# Reshaping a nanobody against a SnoaL-like protein

Our target was a SnoaL-like domain-containing protein from Massilia, possibly just one domain of it. The site lay between its helices and strands, where a largely hydrophobic surface was bordered by polar and acidic side chains.

Here is the target sequence: MVYTHCLIDNKIRRTRIVVTTSTASKQIEVEVLDAFEALVEASKALDADRYFAYFDKEKFTGLSADGKAWQSIKNLEDVIGPGFAAVDKIVSLEFYNVKVTVINQATAILVNEFKQTILLKDKSLVKQAGGGTQVWSRCEDAWKLVSISASDASERGDVVF

And here is the starting nanobody: QVQLVESGGGLVQAGGSLRLSCAASGFTNVIIAMHWYRQAPGKEREWVAAIEVVSGSTHYADSVKGRFTISRDNAKNTVYLQMNSLKPEDTAVYYCNVIGFFAIISGSDYWGQGTQVTVSA

Folding the sequences together gives this model.
Amino acid sequence: MVYTHCLIDNKIRRTRIVVTTSTASKQIEVEVLDAFEALVEASKALDADRYFAYFDKEKFTGLSADGKAWQSIKNLEDVIGPGFAAVDKIVSLEFYNVKVTVINQATAILVNEFKQTILLKDKSLVKQAGGGTQVWSRCEDAWKLVSISASDASERGDVVF
Amino acid sequence: QVQLVESGGGLVQAGGSLRLSCAASGFTNVIIAMHWYRQAPGKEREWVAAIEVVSGSTHYADSVKGRFTISRDNAKNTVYLQMNSLKPEDTAVYYCNVIGFFAIISGSDYWGQGTQVTVSA
Repeated sequence: MVYTHCLIDNKIRRTRIVVTTSTASKQIEVEVLDAFEALVEASKALDADRYFAYFDKEKFTGLSADGKAWQSIKNLEDVIGPGFAAVDKIVSLEFYNVKVTVINQATAILVNEFKQTILLKDKSLVKQAGGGTQVWSRCEDAWKLVSISASDASERGDVVF
Repeated sequence: QVQLVESGGGLVQAGGSLRLSCAASGFTNVIIAMHWYRQAPGKEREWVAAIEVVSGSTHYADSVKGRFTISRDNAKNTVYLQMNSLKPEDTAVYYCNVIGFFAIISGSDYWGQGTQVTVSA
């Protein structure tokens, strides 16, 4: 068998039932948070190549903030590439109410809320707020994002920037 | 609430002109690209034209190059499609599509309700 795809099952460890303990769950939580923080740093650097390195491009699906299903990574690429190109700098980006739920050794769900202020190359200043759900999957020795669902909270009356 | 309002469609004779408008309001995300698509009865939706908001670059499908012009009014968040030398094959419902950058880790696209363009021989 050729290692050309992510194997998260017993095919490599064929005789073991995977059991997630509370100590193993805590380690996975830390690993996923570290991967998420690295993704955020790639975003702040406006580095699309580094940003997409944290994604499983073959398995990715998503949901846009207005509820449209994304069938592949191309939907996200079509937004992120032009979006990063339009930004001069990230003035602030805060994630809060972040929680990681470990499903097993190879899968975790991260939920968050966020707010940001960005400066565009045309000098406009934009403030945005929302939240999201992320599904992280372990591919070999790396955690990869396999799904993002975003939601727009900018019209909620309780958002403070 | 995000709204895209298309206008300017109608009935016109071949060789005539129409100007479509799409007014965008209620956006909290960054509008980075605006598109026109069209769909004729029994056909799949096809892309017609695009404008990149920050650069101003425009792009066109081969079937409309030289006849259609996309433009926008920055102050009004409005995109236009000037359609000249219209042909019966241009008959379709025309849709506005706006791509918004929402957070540096996500984004959205939005669609208008469509406006009918009918070109008679």

Residues are numbered sequentially along each chain, not by an antibody scheme. Every structure and every effect of a substitution was inferred from computer predictions, and none was measured.

At the start, the binder's CDR3 loop supplied most of the interface, with residues 101 to 105 reaching target side chains such as Phe84, Leu93, Phe95 and Phe114, while CDR1 and CDR2 added contacts around it. We compared each mutant with the best design up to that point, which I'll call the reference.

## 1. Asn29 to Phe

Changing Asn29 to Phe, in CDR1, rendered the binder more potent in the prediction. Asn had only grazed the target's Gln128, whereas the Phe ring rested against the target's Asp152. The added contact surface may have outweighed a contact lost between binder Ile32 and target Gly83. This mutant became the reference.

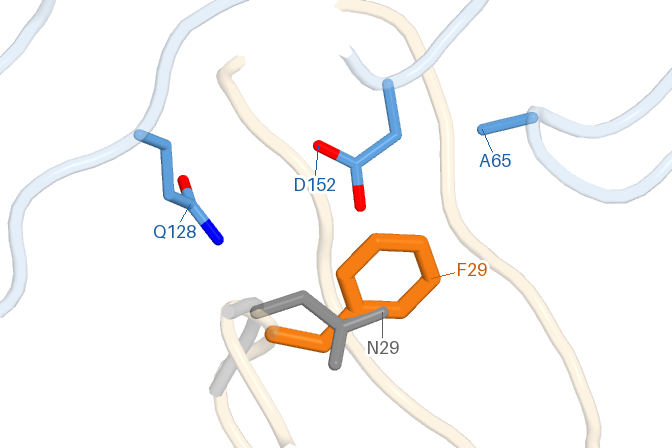
Asn29 to Phe is shown with the old side chain in gray, the new one in orange, and target Ala65, Gln128 and Asp152 in blue. Each close-up shows one of several predicted models, with close polar atoms joined by dashes; the discussion ignores those that don't recur across predictions.

## 2. Phe102 to Ser and Ile104 to Arg

The mutant combining Phe102 to Ser and Ile104 to Arg, both in CDR3, was predicted to bind far less tightly than the reference. Phe102 had spread across target residues including Ala65, Phe114 and Gln128, and Ile104 had nestled against the target's Ser43, Leu93 and Phe95. The new complex could not be modelled reliably. Burying a charge in that greasy pocket was a plausible cause, but we could not separate the substitutions, and kept neither.

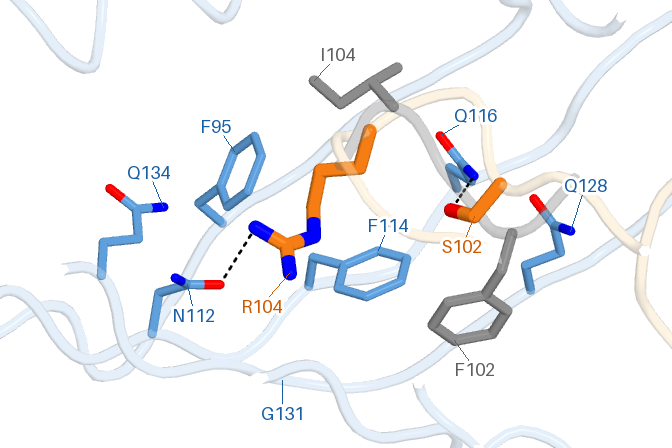
Phe102 to Ser and Ile104 to Arg are shown with target residues including Phe95, Phe114, Gln116 and Gln128.

## 3. Phe29 to Tyr and Phe102 to Leu

With Phe29 to Tyr and Phe102 to Leu together, the binder engaged the target less strongly in the model. Tyr29 left the target's Asp152 for Ala65 and hydrogen bonded to the backbone of Asp66. Leu102 still reached the target's Gln128 and Asp152, but lost Ala65, Phe114 and Ser151. Either change could have contributed, and both were dropped.

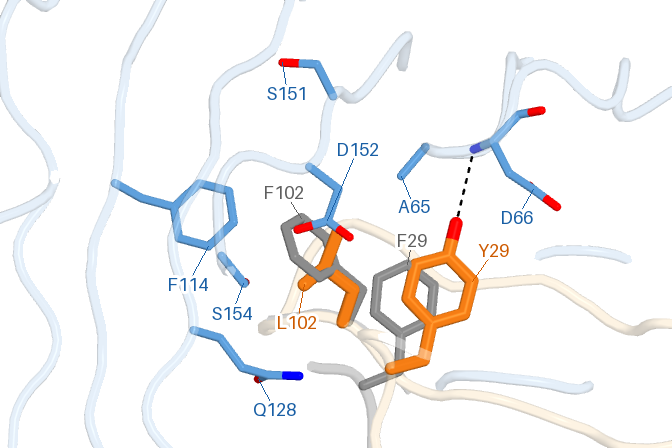
Phe29 to Tyr and Phe102 to Leu are shown with target residues including Ala65, Asp66, Phe114 and Asp152.

## 4. Gly100 to Ala

With Gly100 to Ala, the modelled complex seemed about as tightly bound as before. Both versions of this CDR3 residue merely brushed the target's Val79, so the extra methyl group apparently found little to do. The reference kept Gly.

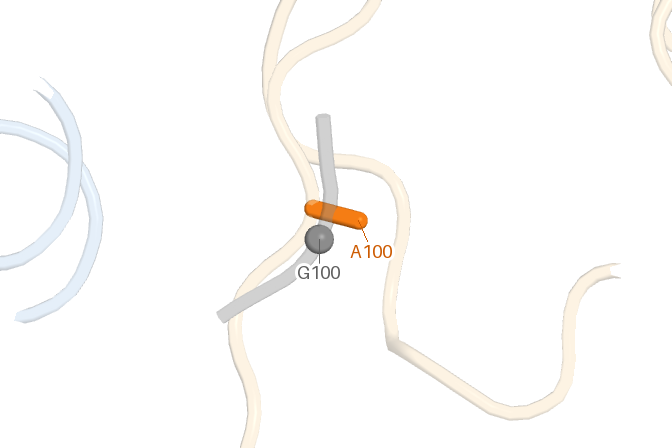
Gly100 to Ala is shown, with no target residue near enough to be drawn.

## 5. Ile105 to Val

Changing Ile105 to Val left the binder's predicted potency about the same. In CDR3, Ile had made only glancing contact with the target's Tyr51, Leu76 and Ile148. Val settled against Ile148, but its shorter side chain may have buried too little to matter. We stayed with Ile.

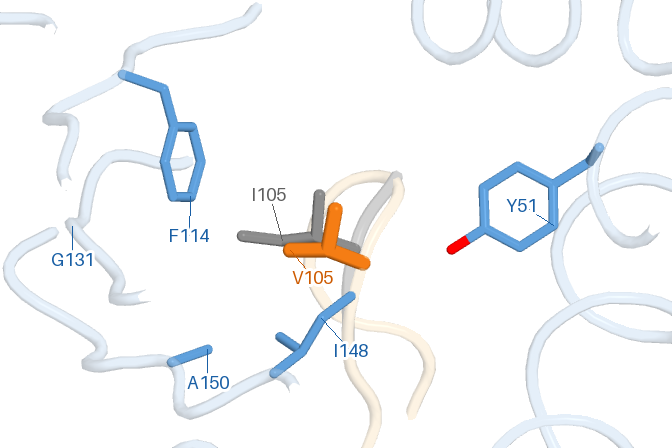
Ile105 to Val is shown with target residues including Tyr51, Phe114 and Ile148.

## 6. Ile105 to Leu

The Ile105 to Leu mutant was predicted to bind more tightly than the reference. Leu also turned Ile's glancing contacts into firmer packing against the target's Ile148. Further along the loop, binder Gly107 gained a backbone hydrogen bond with target Ala65, and binder Ser108 met target Asp66. Leu branches farther from the backbone than Ile or Val, which may have let the whole loop sit better. This became the reference.

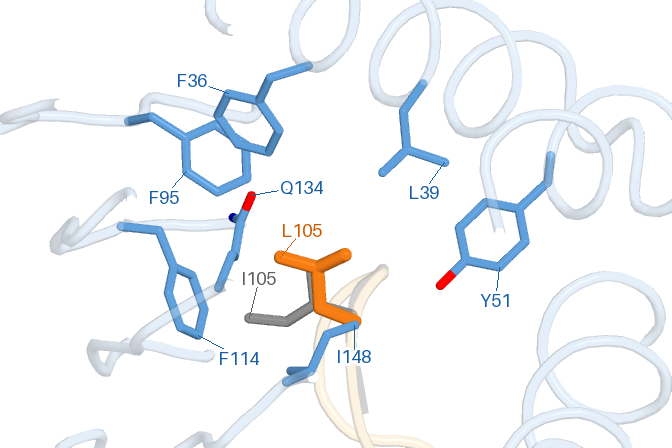
Ile105 to Leu is shown with target residues including Leu39, Tyr51, Gln134 and Ile148.

## 7. Ile104 to Gln

The Ile104 to Gln mutant engaged the target less strongly in the prediction. Ile had fitted among the target's Val40, Ser43, Leu93 and Phe95. Gln kept Ser43 and a backbone hydrogen bond to Tyr51, met Phe84 and bonded to Gln116, but gave up the other hydrophobic partners. The binder also lost the Gly107 hydrogen bond and Tyr110's contact with target Asp66. A new polar bond apparently could not repay those losses, so Ile stayed.

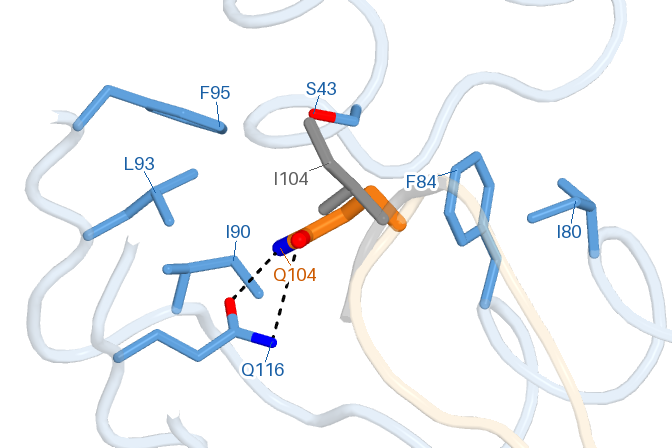
Ile104 to Gln is shown with target residues including Ser43, Phe84, Leu93, Phe95 and Gln116.

## 8. Phe29 to Tyr

With Phe29 to Tyr alone, the predicted complex seemed more loosely bound. In the current reference, Phe only skimmed the target's Gln128, while Tyr lay against the target's Ala65. Those contacts did not explain the decline, though the result suggested that Tyr could have contributed in mutant 3. We kept Phe.

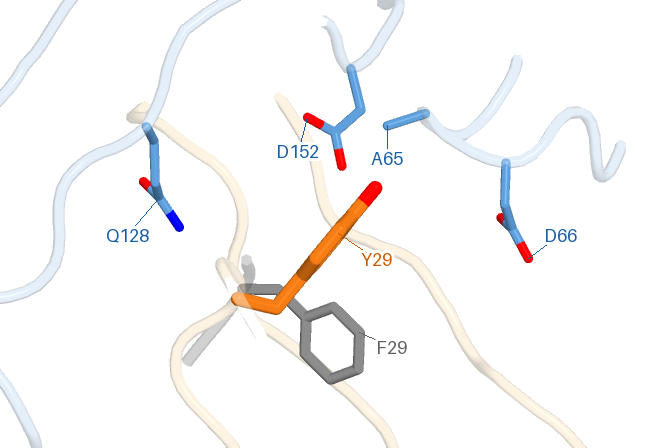
Phe29 to Tyr is shown with target Ala65, Asp66, Gln128 and Asp152.

## 9. Ile32 to Arg

Changing Ile32 to Arg rendered the binder far less potent in the prediction. This CDR1 residue had leaned on Val79 and Pro82 of a target helix, and with Arg no dependable arrangement of the complex emerged. A long, charged side chain probably suited that small nonpolar patch poorly. The reference stood.

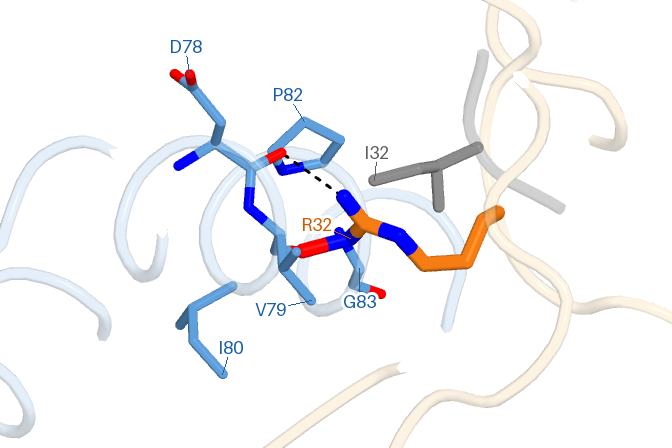
Ile32 to Arg is shown with target residues including Asp78, Val79 and Pro82.

## 10. Gly107 to Asn

The Gly107 to Asn mutant was expected to bind far less tightly than the reference. Asn preserved Gly's backbone hydrogen bond with the target's Ala65, added bonds to Trp70 and the backbone of Asn75, and touched Trp70 and Val79. These richer contacts did not explain the result, although the loop may have needed glycine's flexibility. Gly remained.

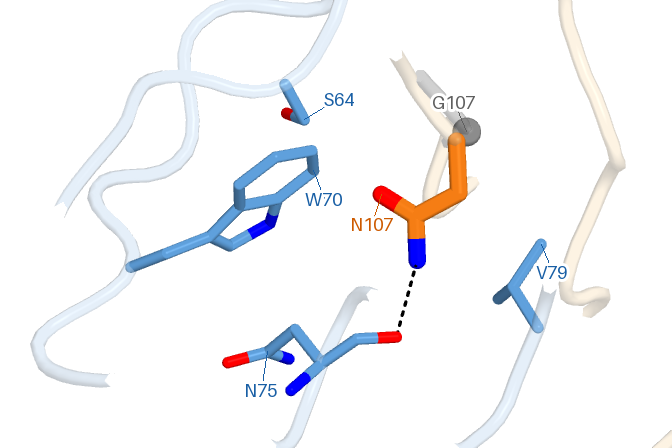
Gly107 to Asn is shown with target Ser64, Trp70, Asn75 and Val79.

## 11. Phe101 to Ile

The Phe101 to Ile mutant engaged the target far less strongly in the model. The CDR3 ring had covered the target's Val79, Ile80, Gly83 and Phe84. Ile lost all that packing and retained only the backbone hydrogen bond to target Gln128, while contacts shifted across the binder's loops. Being hydrophobic was apparently not enough, and this helix seemed to need the broad ring. We kept Phe.

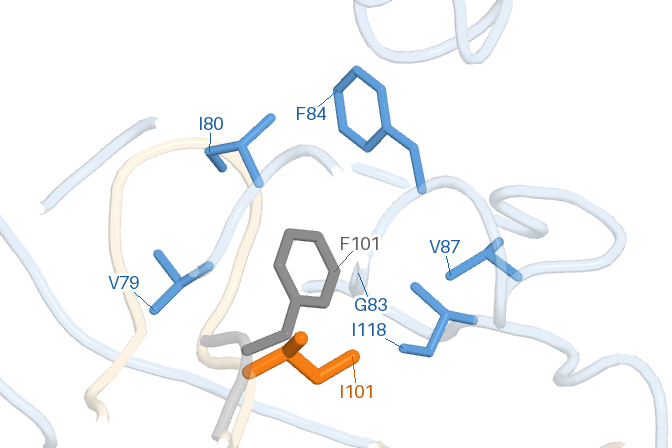
Phe101 to Ile is shown with target residues including Val79, Ile80, Gly83 and Phe84.

## 12. Ile32 to Tyr

With Ile32 to Tyr, the computed complex seemed much more loosely bound. Tyr held on to the target's Pro82 and hydrogen bonded to the backbone of Asp78, but lost Val79. Binder Phe101 gained target Ile118, while binder Val54, in CDR2, lost target Ala85. As with Arg, the side chain may have been too large and polar for this spot, and it was not kept.

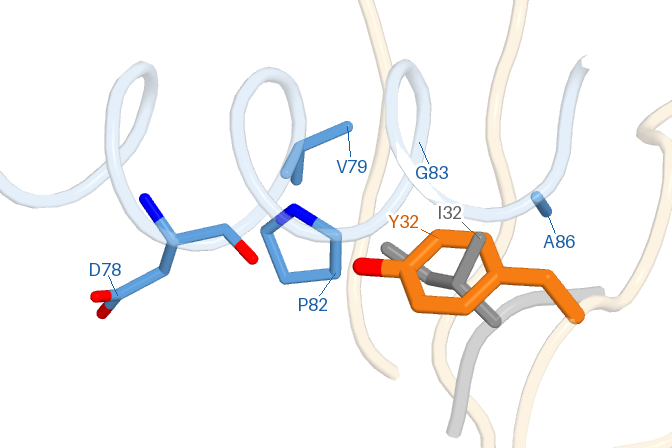
Ile32 to Tyr is shown with target residues including Asp78, Val79 and Pro82.

## 13. Ile104 to Leu

Changing Ile104 to Leu lowered the binder's predicted potency. Leu kept the target's Ser43 and Leu93 and the backbone bond to Tyr51, but no longer reached Val40 or Phe95. Since Leu and Ile are isomers, this pocket seemed to discriminate by shape. Ile stayed in place.

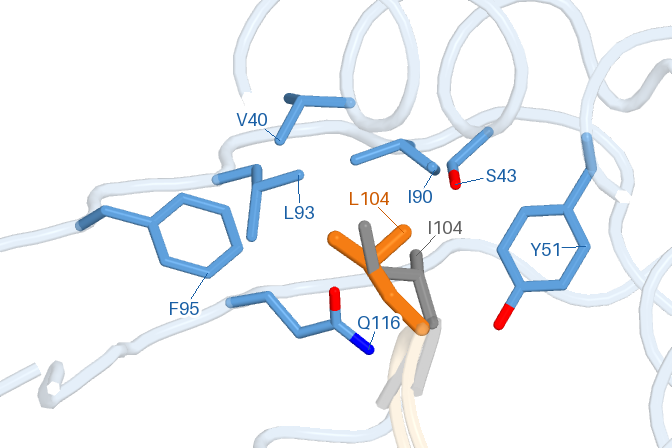
Ile104 to Leu is shown with target residues including Val40, Ser43, Leu93 and Phe95.

## 14. Ser106 to Arg

The Ser106 to Arg mutant was predicted to bind far less tightly than the reference. Ser had hydrogen bonded to the backbone of the target's Ala65. Arg instead stretched over the target's Phe114 and Ala150 and bonded to the backbones of Gly131 and Ser151. Next door, binder Leu105 traded target Ile148 for Leu39 and Tyr51. Accommodating a bulky charge may have displaced the loop, and we retained Ser.

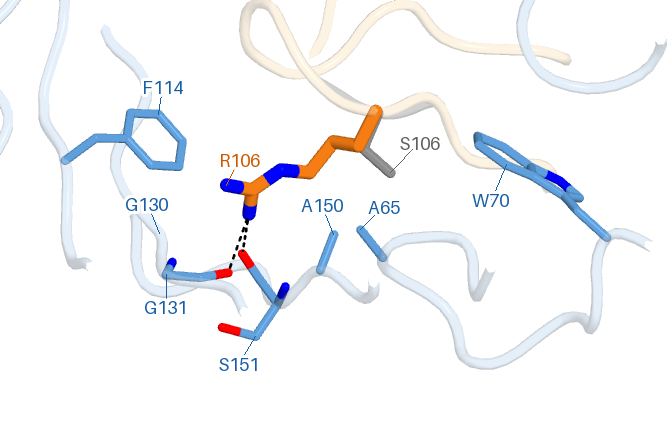
Ser106 to Arg is shown with target residues including Ala65, Phe114, Gly131, Ala150 and Ser151.

## 15. Ile32 to Val and Phe102 to Asn

Carrying both Ile32 to Val and Phe102 to Asn, the binder engaged the target more strongly in the prediction. Val32 kept the target's Pro82 and released Val79. Asn102 gave up the ring's extensive packing, but its backbone hydrogen bonded to the target's Gln116 and Gln128. Binder Leu105 gained target Leu39, Phe55 and Gln134, while binder Ala103 and Ser106 lost their hydrogen bonds and Ser108 lost target Asp66.

The smaller residues may have let CDR3 seat more deeply, though neither could be credited alone. Both entered the reference.

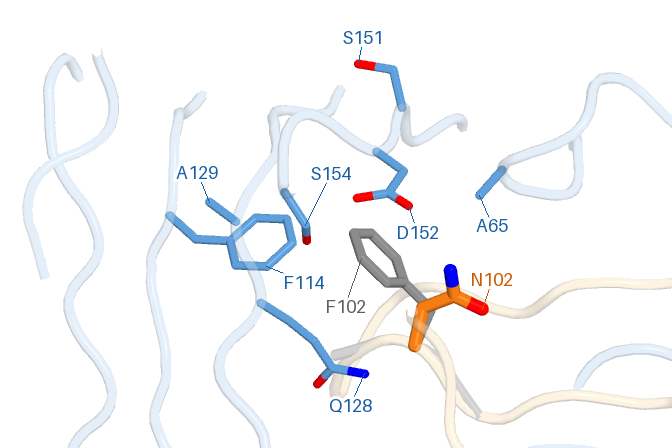
Phe102 to Asn is shown with target residues including Ala65, Phe114, Gln128 and Asp152.

## 16. Ala103 to Leu

With Ala103 to Leu, the modelled complex seemed far more loosely bound. Ala had sat against the target's Phe114, and Leu reached Ala150 as well. Despite some gains elsewhere, binder Leu105 lost target Phe55, and binder Asp109 lost its backbone bond to target Lys68. The extra bulk may have pushed the loop out of position, so we kept Ala.

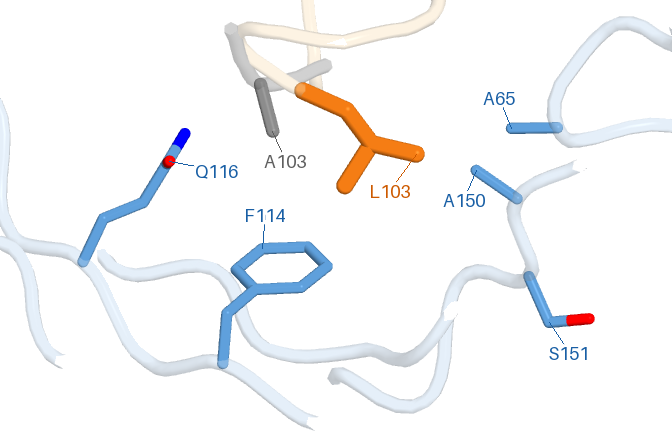
Ala103 to Leu is shown with target residues including Phe114, Gln116 and Ala150.

## 17. Ile104 to Met

Changing Ile104 to Met rendered the binder far less potent in the prediction. Met retained most of Ile's contacts, exchanging the target's Leu93 for Leu39. Binder Asp109 gained a salt bridge to target Lys68, but Asn102 lost its bond to target Gln116, and Leu105 lost target Phe55 and Ile148. Ile's compact branch seemed to fit this pocket while supporting its neighbors, and it remained.

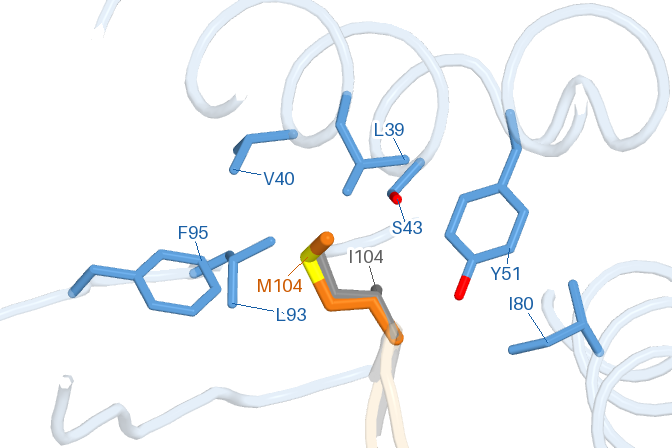
Ile104 to Met is shown with target residues including Leu39, Val40, Leu93 and Phe95.

## 18. Val30 to Ile and Ser106 to Gly

The mutant pairing Val30 to Ile with Ser106 to Gly was predicted to bind far less tightly than the reference. In CDR1, Ile30 extended Val's contact with the target's Leu120 to Ile118, Val126 and Gln128. Ser and Gly at 106 were both only marginally in contact. Meanwhile, binder Thr28 lost target Glu155, Asn102 lost target Gln116, and Leu105 lost target Phe55. Either substitution might have disturbed the fit, and neither was kept.

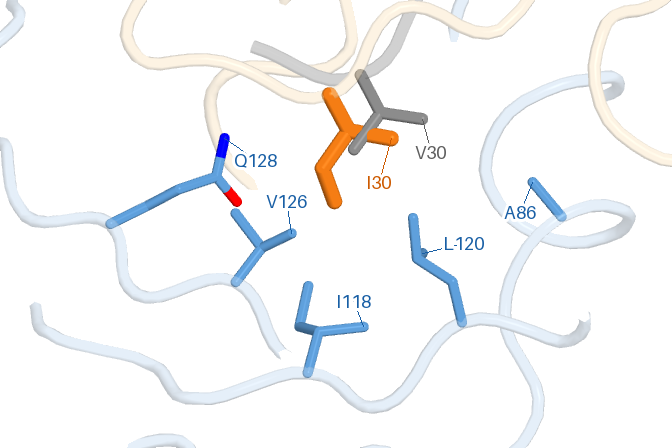
Val30 to Ile is shown with target residues including Ile118, Leu120, Val126 and Gln128.

## What this target wanted from a binder

The best design was mutant 15, carrying Asn29 to Phe, Ile32 to Val, Phe102 to Asn and Ile105 to Leu. It was predicted to bind far better than the starting nanobody, with a confidently modelled interface.

Here is its sequence: QVQLVESGGGLVQAGGSLRLSCAASGFTFVIVAMHWYRQAPGKEREWVAAIEVVSGSTHYADSVKGRFTISRDNAKNTVYLQMNSLKPEDTAVYYCNVIGFNAILSGSDYWGQGTQVTVSA

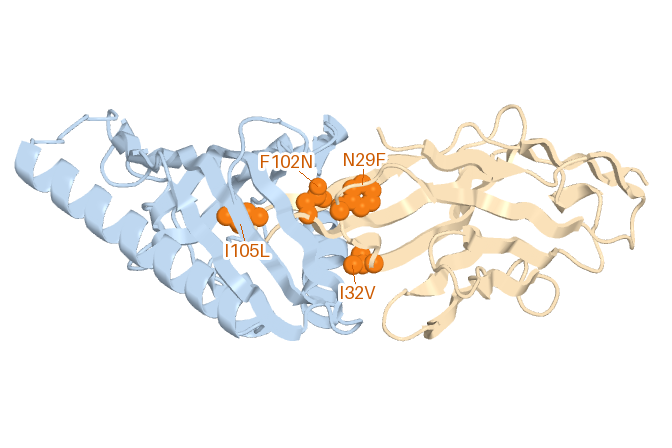
The final complex is shown with the target in pale blue, the binder in pale orange, and side chains that differ from the start as orange spheres.

The predictions favored a closely fitted hydrophobic core in CDR3. That meant the binder's Phe101 ring over the target helix from Val79 to Phe84, Ile104 among the target's Val40, Ser43, Leu93 and Phe95, and Leu105 against the target's Leu39, Phe55, Gln134 and Ile148. Backbone hydrogen bonds tied this loop to the target's Tyr51, Ala65, Gln116 and Gln128. Between the large side chains, the models preferred small ones, namely Ala103, Ser106 and Gly107.

In CDR1, they favored Phe over Asn or Tyr at 29, and a compact aliphatic residue at 32 facing the target's Pro82. Val32 and Asn102 were supported only as a pair. Binder Thr28, Val30 and Val54 completed the rim.

The predictions argued against Arg or Tyr at binder position 32, added bulk at 103, 106 or 107, losing the ring at 101, and even conservative replacements for Ile104. Extra contacts at one residue were often not enough, and what the models seemed to favor was a side chain that fitted while leaving its neighbors well seated.